Mutations in a nanobody designed against human carboxypeptidase Z

The target was human carboxypeptidase Z (CPZ).

Target sequence: NPAGECHRPPAADSATCVDLQLRTCSDAAYNHTTFPNLLQHRSWEVVEASSEYILLSVLHQLLEGQCNPDLRLLGCAVLAPRCEGGWVRRPCRHICEGLREVCQPAFDAIDMAWPYFLDCHRYFTREDEGCYDP

Starting nanobody (each chain is numbered sequentially): QVQLQESGGGLVQPGGSLRLSCAASGFTFDSYAMSWVRQAPGEGREWVSSISGSGGRTYYADSVKGRFTIARDNVKNTLYLLMDSLKSDDTAVYYCAKPYSRGFYLPFDYWGQGTQVTVSS

Here is the predicted structure of the unmutated complex.
Amino acid sequence: NPAGECHRPPAADSATCVDLQLRTCSDAAYNHTTFPNLLQHRSWEVVEASSEYILLSVLHQLLEGQCNPDLRLLGCAVLAPRCEGGWVRRPCRHICEGLREVCQPAFDAIDMAWPYFLDCHRYFTREDEGCYDP
Amino acid sequence: QVQLQESGGGLVQPGGSLRLSCAASGFTFDSYAMSWVRQAPGEGREWVSSISGSGGRTYYADSVKGRFTIARDNVKNTLYLLMDSLKSDDTAVYYCAKPYSRGFYLPFDYWGQGTQVTVSS
């Protein structure tokens, strides 16, 4: 036991970075990600079959062009989190919160709740914890 | 128990038309948005279209906009997809899908066995 670390592994555990291979996320500002992702998907096959990815790939059409690409890229940060130098970086919480505030009326207009996999407190971290701006 | 049964698929020539149906039971159909999703061989699932519970709002993937029409009959508990100007790219198994809860379009918690649409070039 390295001093005091038995209670929880670090959130930024070392990771094997792999090429980002999601068509919906091809314009992300980074090229590498890791598995498992923040939703615990363990392969591209699992991600591409998921309801989360399907929703993400069509959100701009459902919202009639509103919030694209920022909302799509926010979701990409959850499904294909940035992997840099062997470490996973989480997207910034304040970006998620800001987008939710701006975009919520568009979701309300189509009777759609904010997506559960974009929960700003569950998958997004504070700026002082080393997050990145997706 | 929720049941969704798709029908109406078949073989059609390019430029042709088909009407798909989805018979729904086991839930309050008019309270849920419904969707069509398709899967071509060797590919992931692709969202095609969604319709609100009342039928008042419809949404389409860019790839089908202008060619496909989604509709529902809340008396008969049936969802429809009218497909016109079909292309070979539309060849896929088409699934009718129900979202997890009211007020959502996704994620899906039920879909049927699908109906095959084949557009031969």

All structures and effects on binding described here came from computation, and none was measured.

(1) The variant A33G+F104W removed a methyl group in the binder's CDR1 and enlarged an aromatic side chain in CDR3. The starting nanobody could not be placed reliably on CPZ, so neither old residue had assignable contacts. The variant came out far ahead in the prediction and became the best design so far. Binder W104 rested against target V58, L62 and M112 and hydrogen-bonded to the backbone of target I110, while binder G33 made no persistent contact. An indole offers both a broad nonpolar face and an NH donor, which plausibly suited this hydrophobic patch, although the effects of the two mutations were not separated.

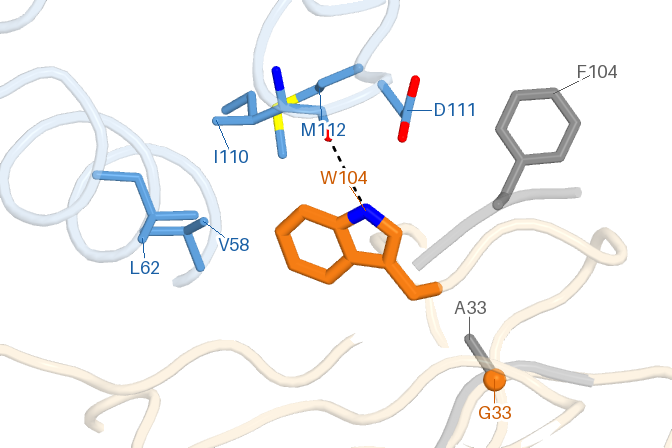
F104W+A33G near target V58, L62, I110, D111 and M112, with the old binder overlaid on the new pose, old side chains in gray, new ones in orange and target residues in blue. The close-ups each come from a single predicted structure, whose polar contacts are dashed; the text follows the consensus of the predictions, so the two can differ.

(2) Y59K+F108N replaced two aromatic binder residues with polar ones. Y59, in CDR2, had lain against target L62, and F108, in CDR3, had hydrogen-bonded through its backbone to target S51. The pair was predicted to weaken binding greatly and was discarded. No reliable binding geometry remained. Losing aromatic surface beside a largely nonpolar site was a likely cause, but either mutation could have been responsible.

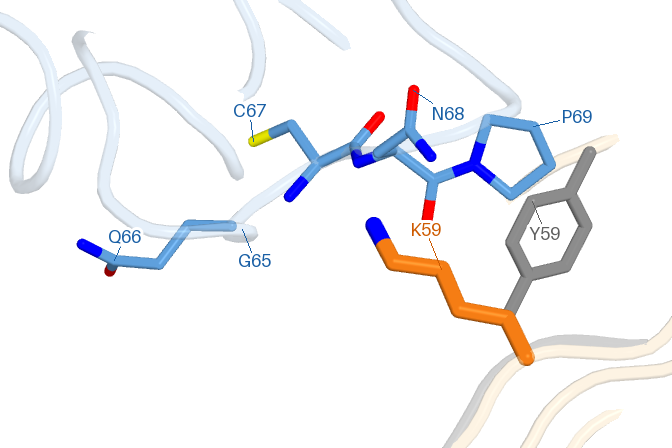
Y59K with target G65, Q66, C67, N68 and P69, with the old binder overlaid on the new pose.

(3) R57N+Y59F altered the binder's CDR2, where R57 had formed a salt bridge with target D111 and a hydrogen bond to the backbone of target A109, and Y59 had touched target L62. This variant probably underperformed in silico and was not kept. Binder F59 still met target L62, but N57 had no lasting partner. Elsewhere, binder W47 and L106 lost their contacts with target L62 and S51, respectively, and binder W104 lost its hydrogen bond. A short, neutral asparagine cannot replace arginine in a salt bridge, which may have loosened the whole interface.

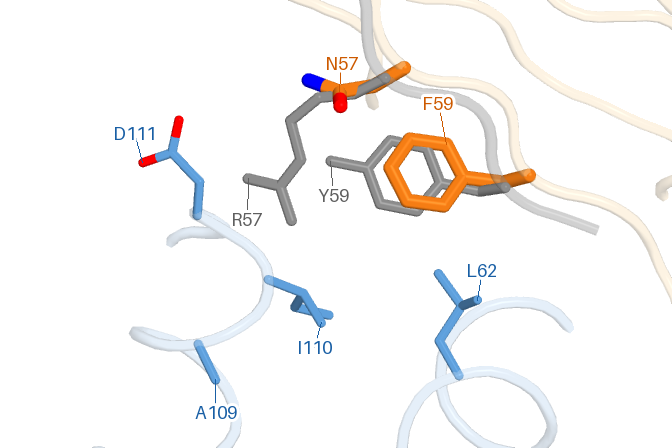
Y59F+R57N beside target L62, A109, I110 and D111.

(4) G33A+G103S restored alanine in CDR1 and introduced serine into CDR3. Neither binder glycine had been in regular contact with the target. The variant was predicted to strengthen binding, and both mutations were carried forward alongside W104. The new residues did not engage CPZ either, but binder framework residue V37 now leaned on target I54. Replacing glycine restricts backbone motion, so an indirect effect on loop shape was possible, though the contacts did not establish one.

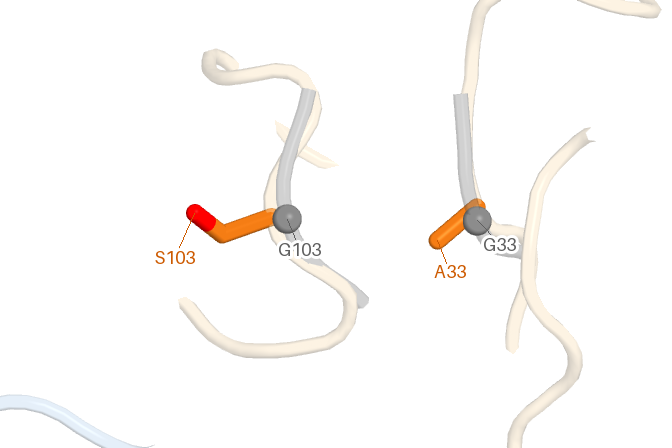
G33A+G103S in the binder, with no target residue near enough to be drawn.

(5) In R57H+L106Q+F108L, the binder residues replaced were R57, which had paired with target D111; L106, which had grazed target L55; and F108, which had rested on target I54 while its backbone bonded to target S51. The prediction put this variant far behind the best design so far, and it was dropped. The nanobody no longer had a dependable placement. Histidine is shorter than arginine and mostly uncharged, glutamine is polar, and leucine offers less surface than phenylalanine, so both charge pairing and nonpolar packing may have suffered.

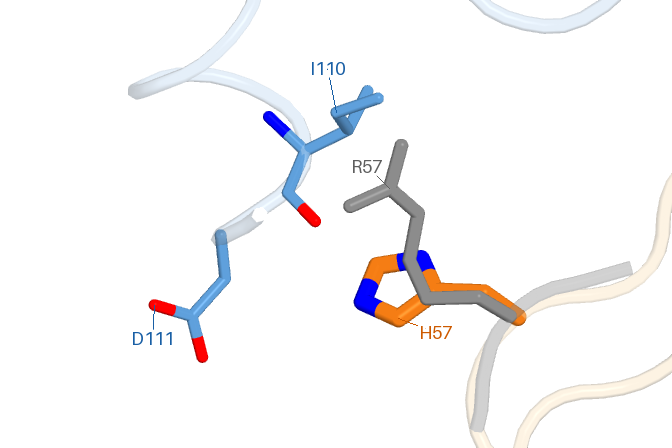
R57H near target I110 and D111, with the old binder superposed on the new pose.

(6) W104I+Y105I+P107Y rebuilt the middle of the binder's CDR3. W104 had covered target V58, L62 and M112 and bonded to the backbone of target I110. Y105 had contacted target M112 and A113, with a hydrogen bond to the latter's backbone, and P107 had sat against target Y116. The mutations were predicted to diminish binding sharply and were not retained. The modelled complex was too uncertain for new contacts to be assigned. Isoleucine has neither a ring nor a side-chain donor, and removing proline frees the backbone, so the loop may have lost its shape as well as its main contacts.

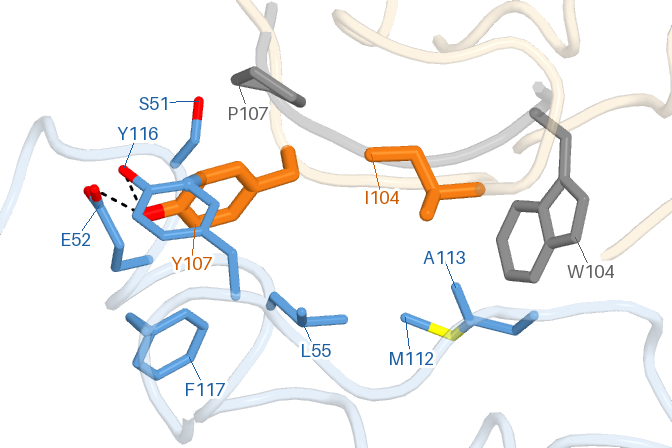
P107Y+W104I among target S51, E52, L55, M112, A113, Y116 and F117.

(7) S103G+Y105F removed a binder serine that had no consistent target contact, along with the hydroxyl of Y105. That tyrosine had touched target M112 and A113 and bonded to the A113 backbone. The variant underperformed in silico, leaving the best design so far unchanged. Binder G103 stayed clear of the target, while F105 settled on target V58, L62 and M112, and binder W104 lost its hold on the first two of these. The phenylalanine appeared to displace tryptophan from the patch while offering no hydrogen bond of its own, although the glycine may also have contributed.

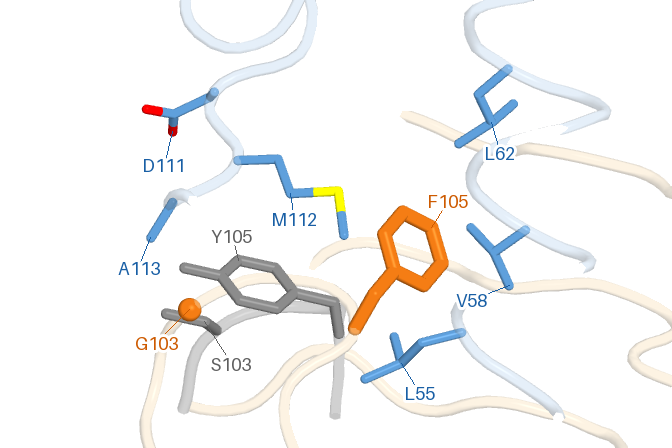
Y105F+S103G with target L55, V58, L62, D111, M112 and A113.

(8) G53S+S103G+L106M changed binder G53 in CDR2 and S103 in CDR3, neither of which had engaged the target, and L106, which had only brushed target L55. It came out far behind in the prediction and was set aside. Binder S53 found no stable partner, G103 lightly touched target D111, M112 and A113, and binder M106 made glancing contact with target L55 and M112. These marginal contacts did not explain so large a decline.

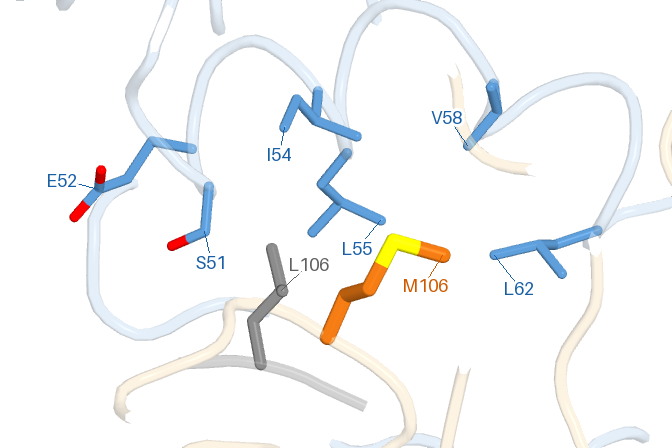
L106M near target S51, E52, I54, L55, V58 and L62.

(9) S50V+S103G+W104Y+Y105W+L106M exchanged the binder's neighboring tryptophan and tyrosine and altered three other positions. S50 and S103 had lacked persistent contacts, and L106 had skimmed target L55. Binder W104 had occupied the target's V58, L62 and M112 patch and bonded to its I110 backbone, while binder Y105 had met target M112 and A113 and bonded to the A113 backbone. The combination was predicted to boost binding and became the best design so far. Binder W105 took over both the patch and the bond to target I110, whereas V50, G103, Y104 and M106 in the binder had no sustained contacts. Position 105 may have presented the indole more favorably, and unlike the earlier phenylalanine there, tryptophan could donate a hydrogen bond. No single mutation could be credited. S103G and L106M had also appeared in variant 8, so their presence alone did not determine the outcome.

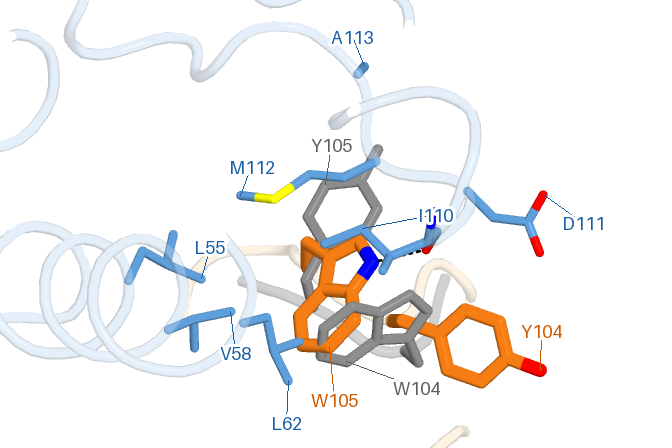
Y105W+W104Y against target L55, V58, L62, I110, D111, M112 and A113.

(10) G53S+Y59W enlarged two residues in the binder's CDR2. G53 had remained off the interface, and Y59 had by then come to rest on target I110. Predicted binding was essentially unchanged, and the mutations were not adopted. Binder S53 made no lasting contact, but W59 reached target L62 as well as I110. Binder Y104 and W105 also gained contacts with target D111 and L55, respectively. Position 59 seemed to have room for a larger ring, though the added packing brought no evident benefit.

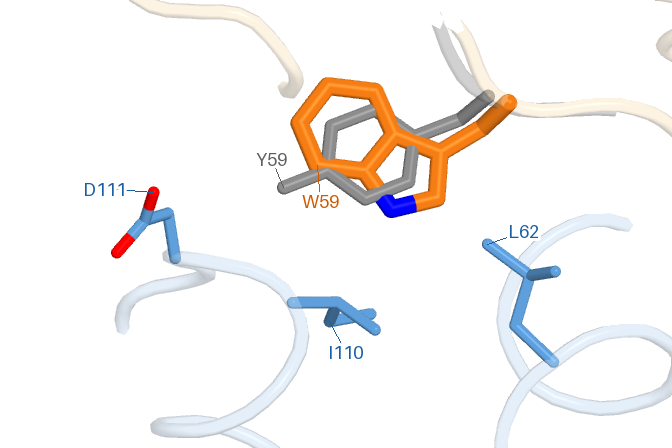
Y59W beside target L62, I110 and D111.

(11) A33G+G53P+Y59W again replaced binder Y59, the partner of target I110, this time together with the noncontacting A33 and G53. The variant drew about level with the best design so far in silico and did not replace it. Binder W59 spanned target L62 and I110, while G33 and P53 stayed out of contact. Binder W47 gained packing against target I54, binder R57 bonded to the target A109 backbone, and binder Y104 bonded to target D111. New hydrogen bonds may have yielded little because they replaced bonds to water.

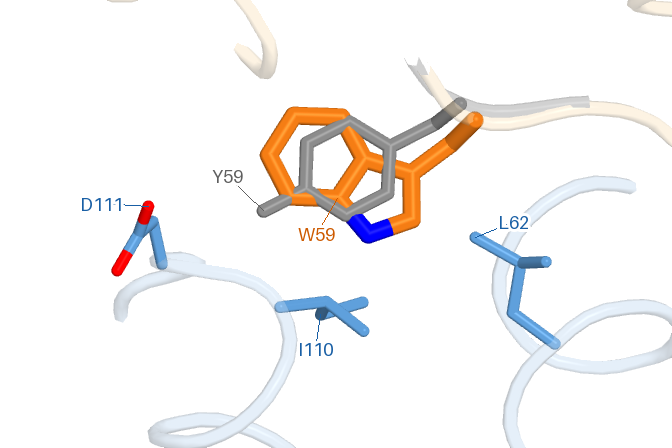
Y59W in this variant, with target L62, I110 and D111.

(12) A33Y+V50S placed a large ring in CDR1 and returned a CDR2 position to serine. Neither binder A33 nor V50 had touched the target consistently. The variant probably came out behind in the prediction and was not carried forward. Binder Y33 lay against target D111 and hydrogen-bonded to it, while S50 remained uninvolved. Binder R57 gained a bond to the target A109 backbone, and binder Y104 met target D111 and M112. Crowding or partial burial of the charged D111 might have offset these gains, but the contacts gave no clear explanation.

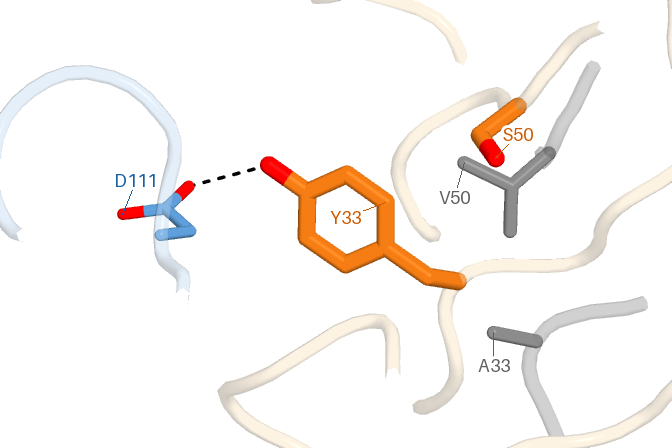
A33Y+V50S with target D111.

(13) A33G+V50S+G53S involved only binder residues that had lacked regular target contacts. It was predicted to weaken binding and was rejected. The new residues also stayed off the target, although binder R57 and Y59 gained hydrogen bonds to the backbones of target A109 and I110, respectively, and binder Y104 touched target D111. These additions did not account for the result, and altered support for the binding loops was only a conjecture.

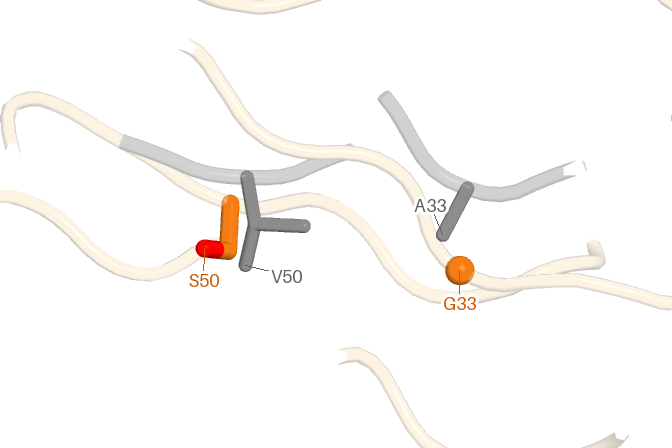
A33G+V50S in the binder, with no target residue within drawing distance.

(14) V50S+G53S+Y59W combined mutations at the noncontacting binder V50 and G53 with replacement of Y59, which had lain on target I110. The prediction showed no appreciable change, so the best design so far was retained. Binder W59 contacted target L62, I110 and D111, and neither serine engaged CPZ. Binder R57 bonded to the target A109 backbone and binder Y104 met target D111 and M112, while binder V37 parted from target I54. This variant differed from variant 10 only by V50S and fared similarly, suggesting that valine was dispensable, at least alongside S53 and W59 in the binder.

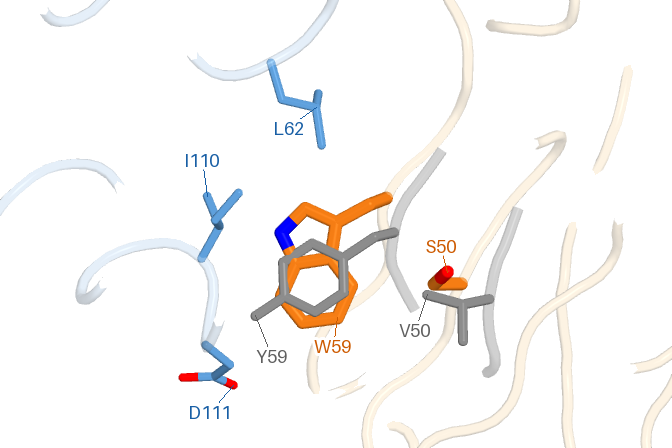
Y59W+V50S near target L62, I110 and D111.

Variant 9 was the best design overall. It differed from the starting nanobody by S50V+F104Y+Y105W+L106M and far outperformed it in silico, with an interface predicted at moderate confidence.

Final sequence: QVQLQESGGGLVQPGGSLRLSCAASGFTFDSYAMSWVRQAPGEGREWVSVISGSGGRTYYADSVKGRFTIARDNVKNTLYLLMDSLKSDDTAVYYCAKPYSRGYWMPFDYWGQGTQVTVSS

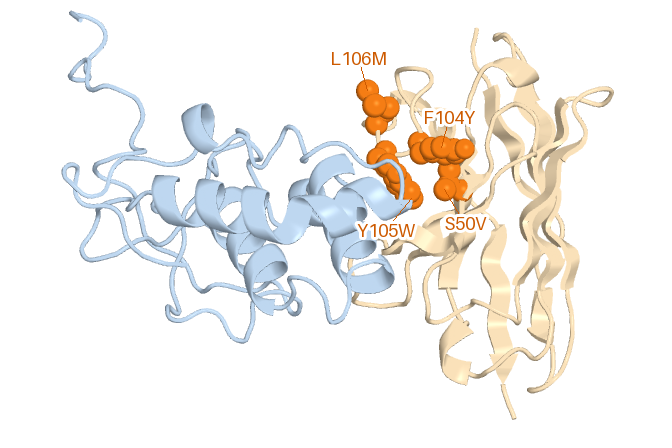
The whole final complex, with the target in pale blue, the binder in pale orange and the side chains that differ from the start as orange spheres.

Taken together, the predictions favored a CDR3 tryptophan that covered target V58, L62 and M112 and hydrogen-bonded to the target I110 backbone. It served from binder position 104 or, in the best design, 105. Farther along the loop, they favored P107 against target Y116 and an aromatic F108 against target S51 and I54, with its backbone bonded to S51. In CDR2, they favored a long, positively charged R57 opposite target D111 and an aromatic residue at 59 on target I110, where tyrosine and tryptophan fared alike.

The binder framework, which was never mutated, carried much of the remaining modelled interface. Its V37, R45 and W111 gathered around target I54, and its W47 lay on target V58 and L62. Binder E43 formed a salt bridge with target R23, binder E46 and D62 hydrogen-bonded to target Q61, and the backbones of binder R45 and W47 bonded to target E48 and S57, respectively.

The predictions disfavored combinations that replaced the binder's contacting aromatics with polar or aliphatic residues, shortened R57, removed P107 or put phenylalanine at 105, although none of these changes was tested alone. Additional contacts around target A109 to D111 brought no predicted gain, and binder positions outside the interface could not be assumed to be neutral.